Student: The target is thioredoxin from Tumebacillus: MKQATEQNFATLIEHGVVLADFHASWCPPCSNQLEVLTQIEQETADFLTLIRVDIDHCGQLVHKYGLLSVPTLLLFQEGRVVERIVGVQSKKVLLELITPYLL

The starting minibinder is: QIVEELKFAEDAKEALRRAADDIKRVLGLSPSVSDDEALDRLFDLAEENPNQVILGGSFKLWIDDDGNYVVVYDPNQ

Structure prediction before any mutation:
């Protein structure tokens, strides 16, 4: 799963369907979300790009997207936020939210 | 930066009292709301949502696996 920087983030989300995981290394629930995202990546590799954003190194992105907590997932379609998913979510819930955009 | 692990909510609220204006901003509350009400609502949010860490401009708040309130306060942010 690719790690974004403030410099490459706009390019990474520009095209297609991209799921961005905003996290921190000190955030215990962020590890639980990552386990779920790893399974989703394996199952959706051709249709969905997953990226990670470490909020400690990407503070401008935290401000830009108005993030109030971690973990937070932003789903991008062609560079635009189409879903904001707050807190740890199950694989079932995430796939239900994401699959309509993969069609 | 001040980091505290506190067993009781009231001690953790007192540790974040200096961040009350930031808490009101993060929660979208009127500046005229009392500091006590802002703190109560923040801690209700944390207790209702243990699956996330709450971020303020000057603070972070969560509840760890042992049920302790973890409070980070940094007035320089």
């Amino acid at each position: 799963m690719k790690q974004a920087t403030e410099q490459n983030f706009a390019t990474l989300i520009e095209h297609g369907v991209v799921l961005a995981d905003f996290h921190a290394s000190w955030c215990p629930p962020c590890s639980n979300q990552l386990e779920v995202l790893t399974q989703i990546e394996q199952e959706t590799a051709d249709f969905l790009t997953l990226i990670r954003v470490d909020i400690d190194h990407c503070g401008q992105l935290v401000h830009k997207y108005g993030l109030l907590s971690v973990p937070t997932l932003l789903l991008f379609q062609e560079g635009r936020v189409v879903e904001r998913i707050v807190g740890v979510q199950s694989k079932k819930v995430l796939l239900e939210l994401i699959t309509p955009y993969l069609l | 930066q001040i980091v505290e692990e506190l067993k009781f909510a009231e001690d953790a609220k007192e540790a974040l009292r200096r961040a009350a204006d930031d808490i009101k901003r993060v929660l979208g509350l009127s500046p005229s709301v009392s500091d006590d009400e802002a703190l109560d609502r923040l801690f209700d949010l944390a207790e209702e949502n243990p699956n996330q860490v709450i971020l303020g401009g000057s603070f972070k708040l969560w509840i760890d696996d042992d049920g302790n309130y973890v409070v980070v306060y940094d007035p320089n942010q």

Tutor: All structures and outcomes here are a model's predictions, plausible but untested by experiment.

Student: Characterise the effect of the binder swaps p.Asn51Ser and p.Gln52Asn.

Tutor: Unfavourable: predicted binding suffers. In the starting binder's loop, Asn51 hydrogen-bonds to the backbone of target Val88, and Gln52 to target Ser69. Shortening both leaves no reliable pose, and I can't separate their effects.

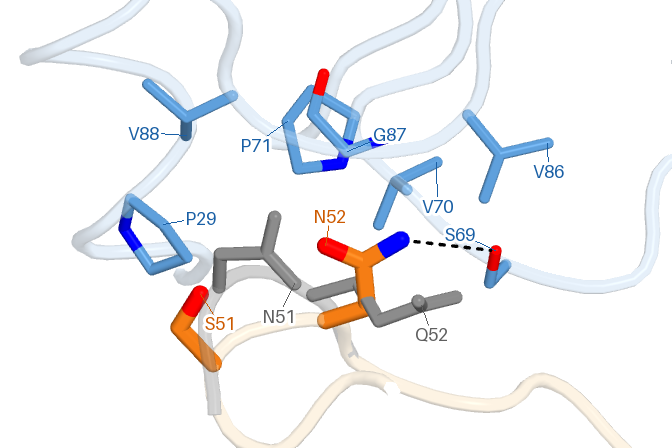
The swaps p.Asn51Ser and p.Gln52Asn near target Ser69 and Val88, with old side chains gray, new ones orange and target residues blue. In every panel, a dashed line is a polar contact in that particular model; a bond that most other predictions lack is treated as absent in the text.

Student: Is p.Asn51Leu with p.Val53Asn bad news for binding?

Tutor: Yes, very bad news in the prediction. Binder Val53 rests against target Trp26, Cys27 and Pro29 and makes a backbone hydrogen bond with target Val70. This variant has no clear placement. Polar asparagine may suit that greasy surface poorly, though position 51 also loses its amide.

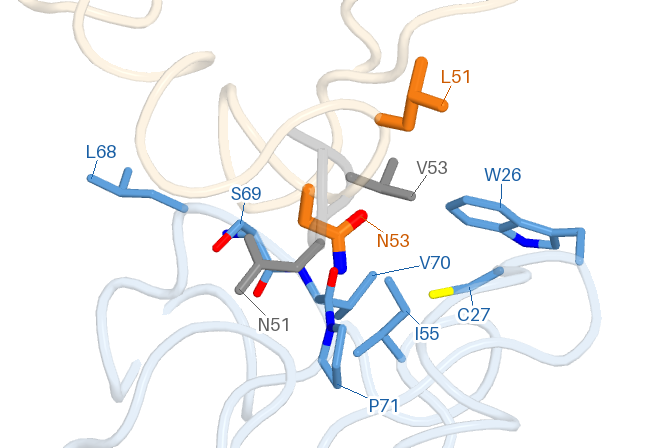
The swaps p.Asn51Leu and p.Val53Asn, overlaid on the earlier pose, near target Trp26, Cys27 and Val70.

Student: Would p.Asn51Arg with p.Gln52Tyr make binding worse or better?

Tutor: Worse, the model predicts, and the pose is uncertain. These larger side chains may not fit where the amides meet target Val88 and Ser69.

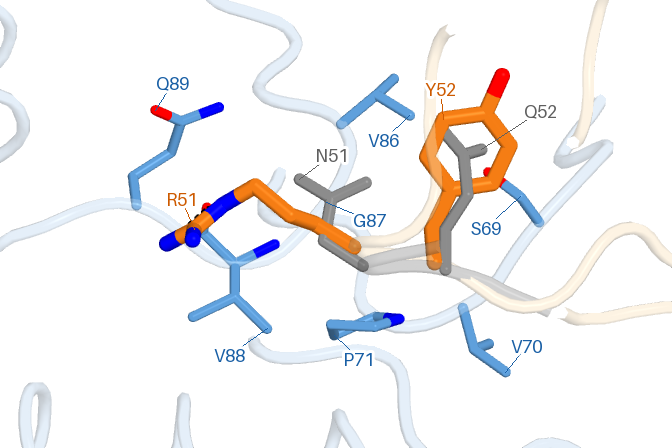
The swaps p.Asn51Arg and p.Gln52Tyr near target Ser69 and Val88.

Student: What is the effect of p.Val3Thr?

Tutor: Neutral: predicted binding is essentially unaltered. Position 3, in the binder's first strand, has no lasting contact with the target either way. The starting design remains the baseline.

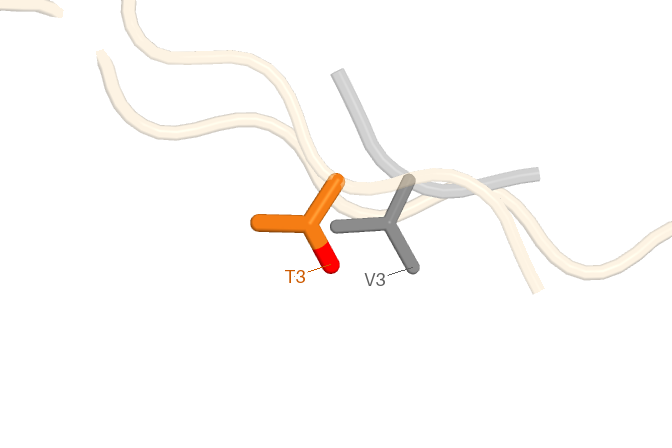
The swap p.Val3Thr, with no target residue close enough to show.

Student: Is p.Gln52Lys bad news?

Tutor: Yes, predicted binding falls sharply, and no dependable pose emerges. A positive charge seems a poor substitute for the neutral amide that hydrogen-bonds to target Ser69.

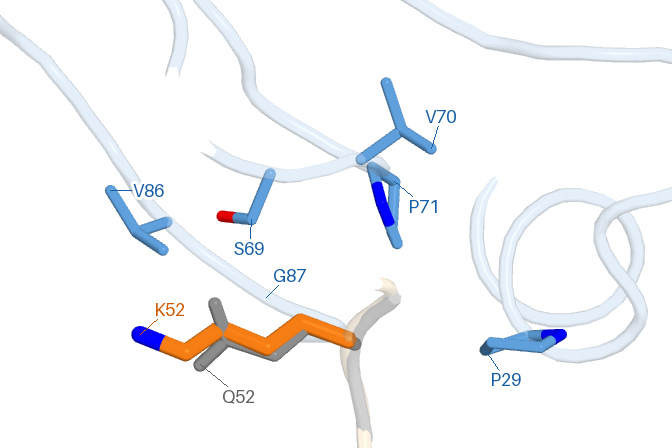
The swap p.Gln52Lys near target Ser69, Val70 and Val86.

Student: Hypothetically, would p.Leu55Tyr make binding worse or better?

Tutor: Much better, by prediction. Binder Leu55, in the same loop, touches target Ile55, Leu68, Ser69 and Val70, with a backbone hydrogen bond to Leu68. Tyrosine keeps all that and reaches target Trp26 and Val62, so its ring probably fills this hydrophobic patch more fully. Binder Asn49 gains a hydrogen bond to the backbone of target Val86, while Asn51 loses one of its bonds to target Val88. This becomes the baseline.

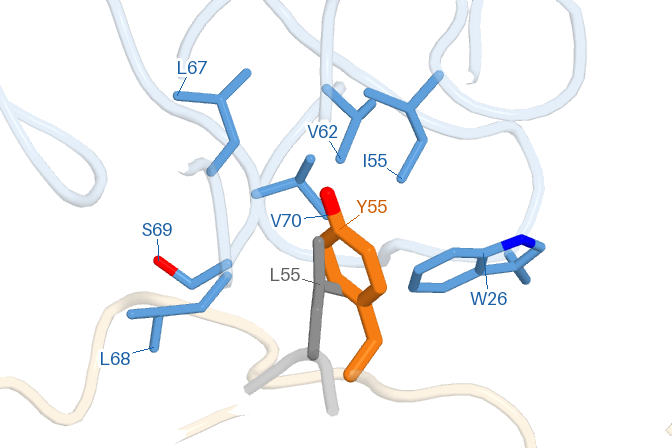
The swap p.Leu55Tyr among target Trp26, Ile55, Val62, Leu68 and Val70.

Student: Characterise the effect of p.Lys60Gln.

Tutor: Unfavourable: predicted binding suffers. Both side chains lie against target Trp26 from the binder's second strand, but binder Asn49 loses its new hydrogen bond. Lysine's long, positively charged side chain may suit the aromatic ring better.

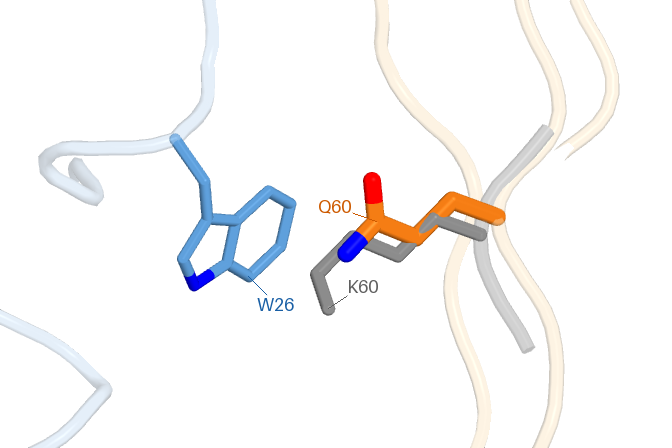
The swap p.Lys60Gln beside target Trp26.

Student: Is p.Leu45Met with p.Gln52Ile bad news?

Tutor: Yes, a large predicted loss. Met45, in the binder's third helix, adds a contact with target Leu68, but Ile52 touches target Ser69 without hydrogen-bonding. The bonds from binder Asn49 and Asn51 to target Val86 and Val88 also go, which may outweigh the added packing.

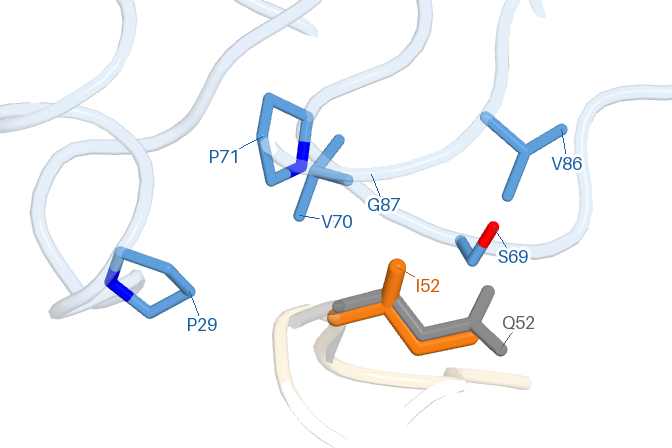
The swap p.Gln52Ile near target Ser69 and Val86.

Student: Would p.Val53Gln with p.Tyr55Phe leave binding worse or better?

Tutor: Far worse, in the model. Gln53 keeps the backbone bond but loses target Trp26, while Phe55 trades target Val70 for Leu67. Binder Gln52 gains target Val86, but binder Asn51 and Trp62 lose packing against target Val88 and Pro28, respectively. I suspect the polar residue at 53, though it isn't tested alone.

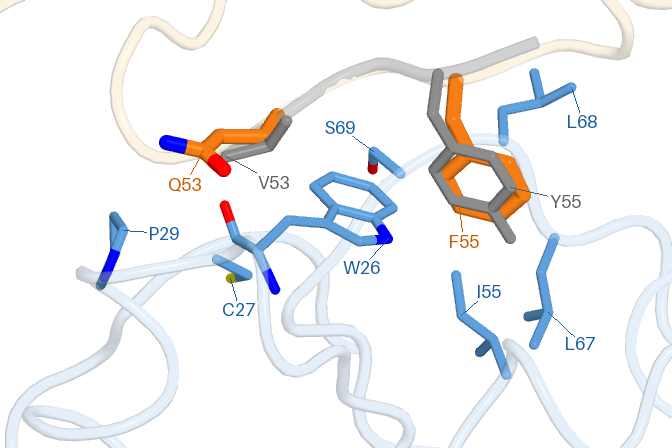
The swaps p.Val53Gln and p.Tyr55Phe near target Trp26, Cys27, Pro29 and Leu67.

Student: Describe the effect of p.Phe8Ser.

Tutor: Neutral: predicted binding hardly moves. Neither residue in this binder loop steadily engages the target, so the baseline stays.

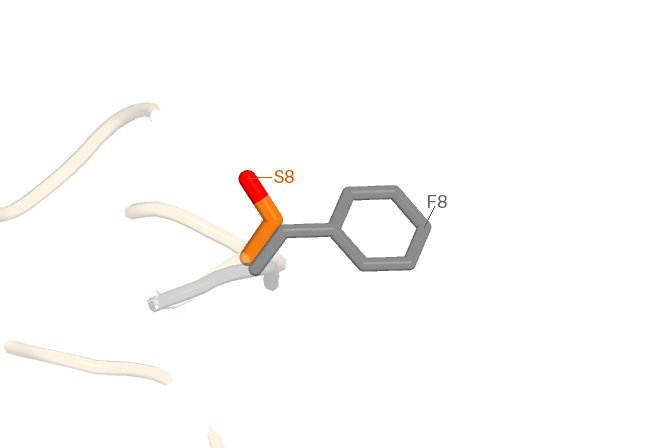
The swap p.Phe8Ser, with no target residue near enough to draw.

Student: Is p.Ile54Met with p.Lys60Met bad news?

Tutor: Yes, predicted binding drops a long way. Binder position 54 still only grazes target Leu68 and Ser69, and 60 still meets target Trp26. However, binder Tyr55 loses target Val62 and Val70, suggesting that one or both swaps unseat the ring.

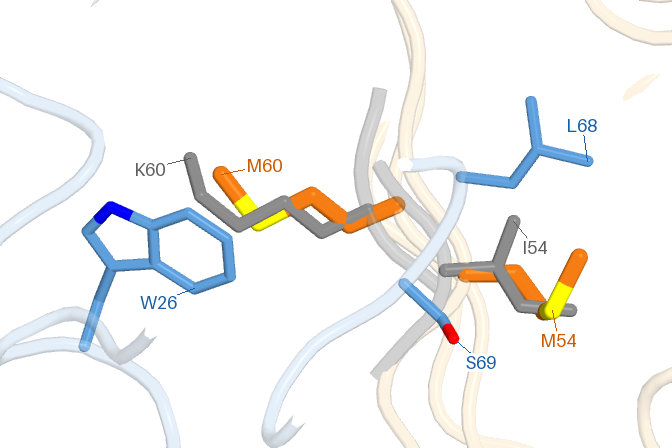
The swaps p.Ile54Met and p.Lys60Met near target Trp26, Leu68 and Ser69.

Student: Would p.Gln52Glu make binding worse or better?

Tutor: Much worse, the model predicts, with no trustworthy pose. Glutamate has nearly glutamine's shape but is negative and cannot donate a hydrogen bond. Taken with lysine, this suggests the site beside target Ser69 disfavours either charge.

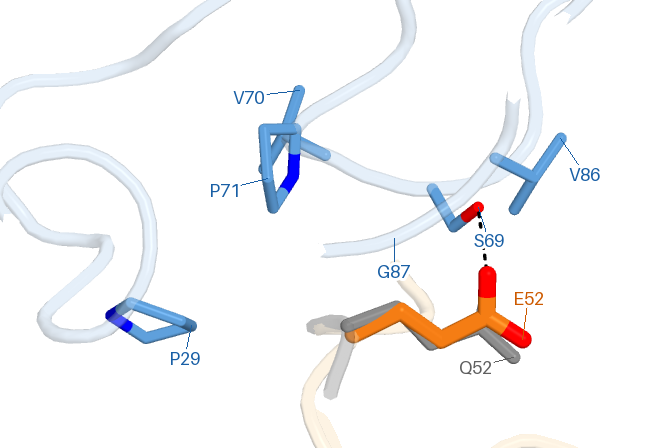
The swap p.Gln52Glu near target Ser69, Val70 and Val86.

Student: Characterise the effect of p.Asn51Ser with p.Tyr55Phe.

Tutor: Favourable: predicted binding improves greatly. Ser51 still touches target Val88, hydrogen-bonding to its backbone in place of the earlier backbone-to-backbone link. Phe55 keeps all of tyrosine's contacts, so the hydroxyl seems dispensable, and binder Gln52 gains target Val86. Each swap has appeared in a losing pair, and neither can take sole credit here. This is the new baseline.

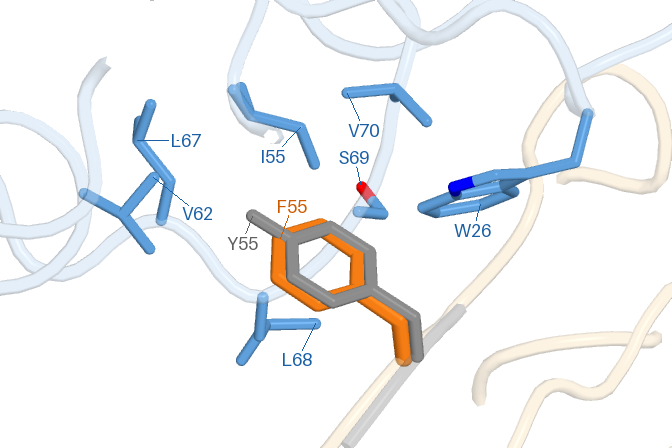
The swap p.Tyr55Phe among target Trp26, Ile55, Val62, Leu68 and Val70.

Student: Is p.Asn49Val with p.Gln52Ile bad news?

Tutor: Yes, predicted binding weakens. Binder Val49 merely brushes target Val86, where asparagine forms a hydrogen bond. Ile52 keeps its packing but loses the bond to target Ser69. A new contact between binder Val26 and target Leu68 apparently doesn't compensate.

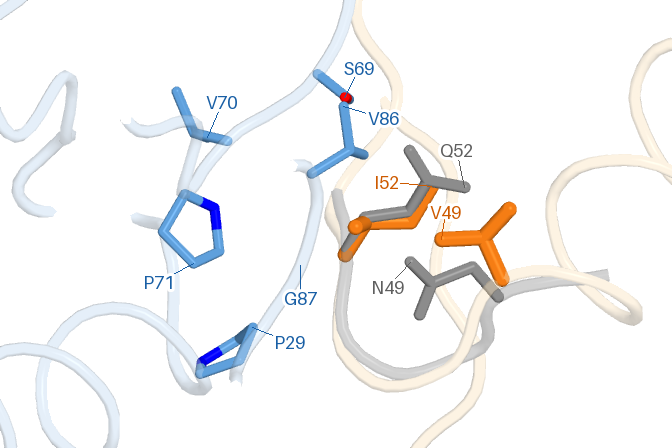
The swaps p.Asn49Val and p.Gln52Ile near target Ser69 and Val86.

Student: Hypothetically, would p.Ser51Asn with p.Val53Leu make binding worse or better?

Tutor: Far worse, by prediction. Asn51 bonds to target Val88 through its backbone but doesn't pack there. Leu53 touches target Cys27 and Val70, giving up Trp26 and Pro29. Binder Phe55 and Lys60 also lose target Trp26, and binder Asn49 loses its hydrogen bond. Binder Lys60 gains a salt bridge to target Asp56, and binder Trp62 reaches target Pro29, but these seem a poor exchange.

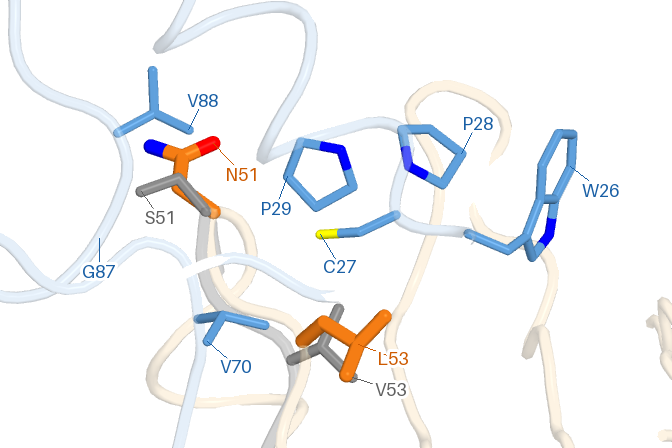
The swaps p.Ser51Asn and p.Val53Leu near target Trp26, Cys27, Pro29 and Val88.

Student: What is the effect of p.Phe55Arg?

Tutor: Unfavourable: predicted binding suffers heavily, and the binder finds no convincing position. Arginine would put a charge among target Trp26, Ile55, Val62 and Val70, where burying it is probably costly.

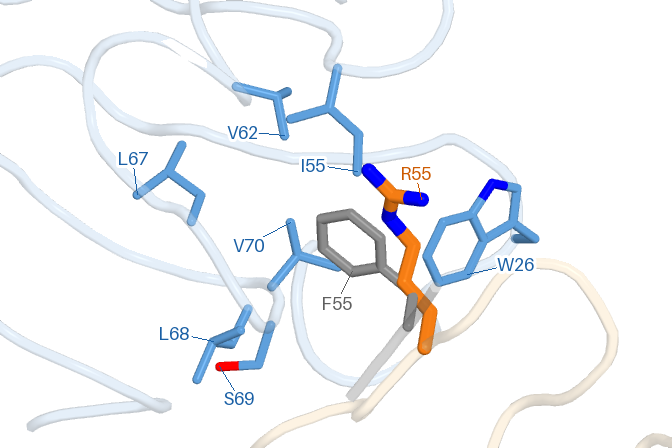
The swap p.Phe55Arg among target Trp26, Ile55, Val62 and Val70.

Student: Is p.Val53Leu with p.Phe55Leu bad news?

Tutor: Yes, very bad for predicted binding, and the pose is unresolved. Hydrophobicity alone seems insufficient: leucine may be too long at binder position 53 and too small to replace the ring at 55.

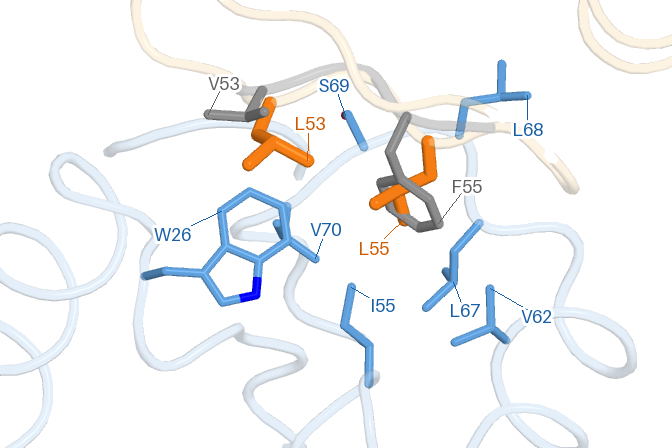
The swaps p.Val53Leu and p.Phe55Leu near target Trp26, Ile55, Val62 and Val70.

Student: Would p.Gln52Phe make binding worse or better?

Tutor: Much worse, the model says. The ring keeps target Ser69 and Val86 and adds Gly87, but cannot supply the hydrogen bond to Ser69. That bond appears to matter more than extra surface.

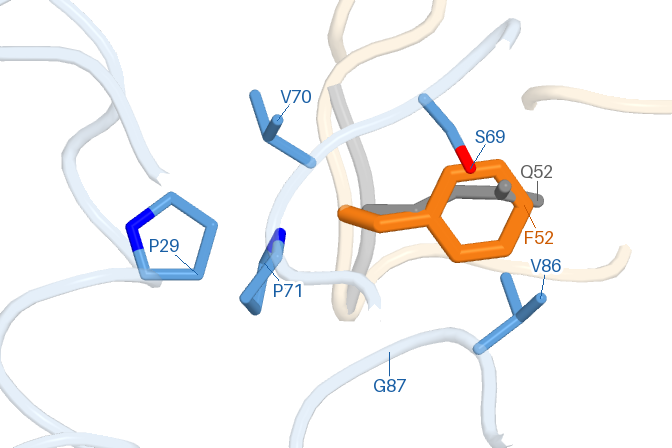
The swap p.Gln52Phe near target Ser69, Val86 and Gly87.

Student: Characterise the effect of p.Ser51Gly.

Tutor: Neutral: predicted binding is about the same. Glycine stops packing against target Val88 but bonds to it backbone to backbone, while binder Gln52 loses target Val86. Serine's side chain seems inessential, and the baseline stands.

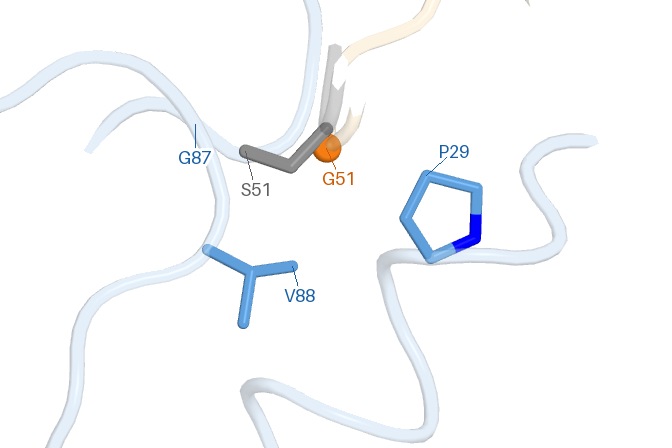
The swap p.Ser51Gly near target Gly87 and Val88.

Student: Which design is best overall?

Tutor: The one carrying p.Asn51Ser and p.Leu55Phe, which has a confidently modelled interface and is predicted to bind far better than the start: QIVEELKFAEDAKEALRRAADDIKRVLGLSPSVSDDEALDRLFDLAEENPSQVIFGGSFKLWIDDDGNYVVVYDPNQ

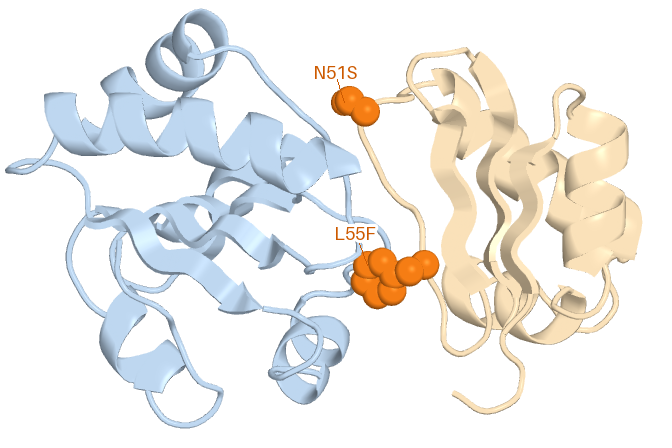
The final complex, with the target pale blue, the binder pale orange and side chains that differ from the start as orange spheres.

Student: What does this target want from a binder?

Tutor: The predictions favour a loop, binder positions 49 to 55, that hydrogen-bonds to the backbone of target Leu68, Val70, Val86 and Val88. At 55 they favour an aromatic ring, phenylalanine or tyrosine, against target Trp26, Ile55 and Val62. At 52 they favour glutamine, bonded to target Ser69. At 53, compact valine appears to suit target Trp26, Cys27 and Pro29, though its replacements all come in pairs.

Serine and glycine fare alike at binder position 51. Asn49 and Ile54 seem worth keeping, as do Lys60 on target Trp26 and Trp62 on target Pro28, while the swaps at 3 and 8 matter little. The predictions argue against charged or purely hydrophobic side chains at 52, polar or longer ones at 53, and arginine or leucine at 55.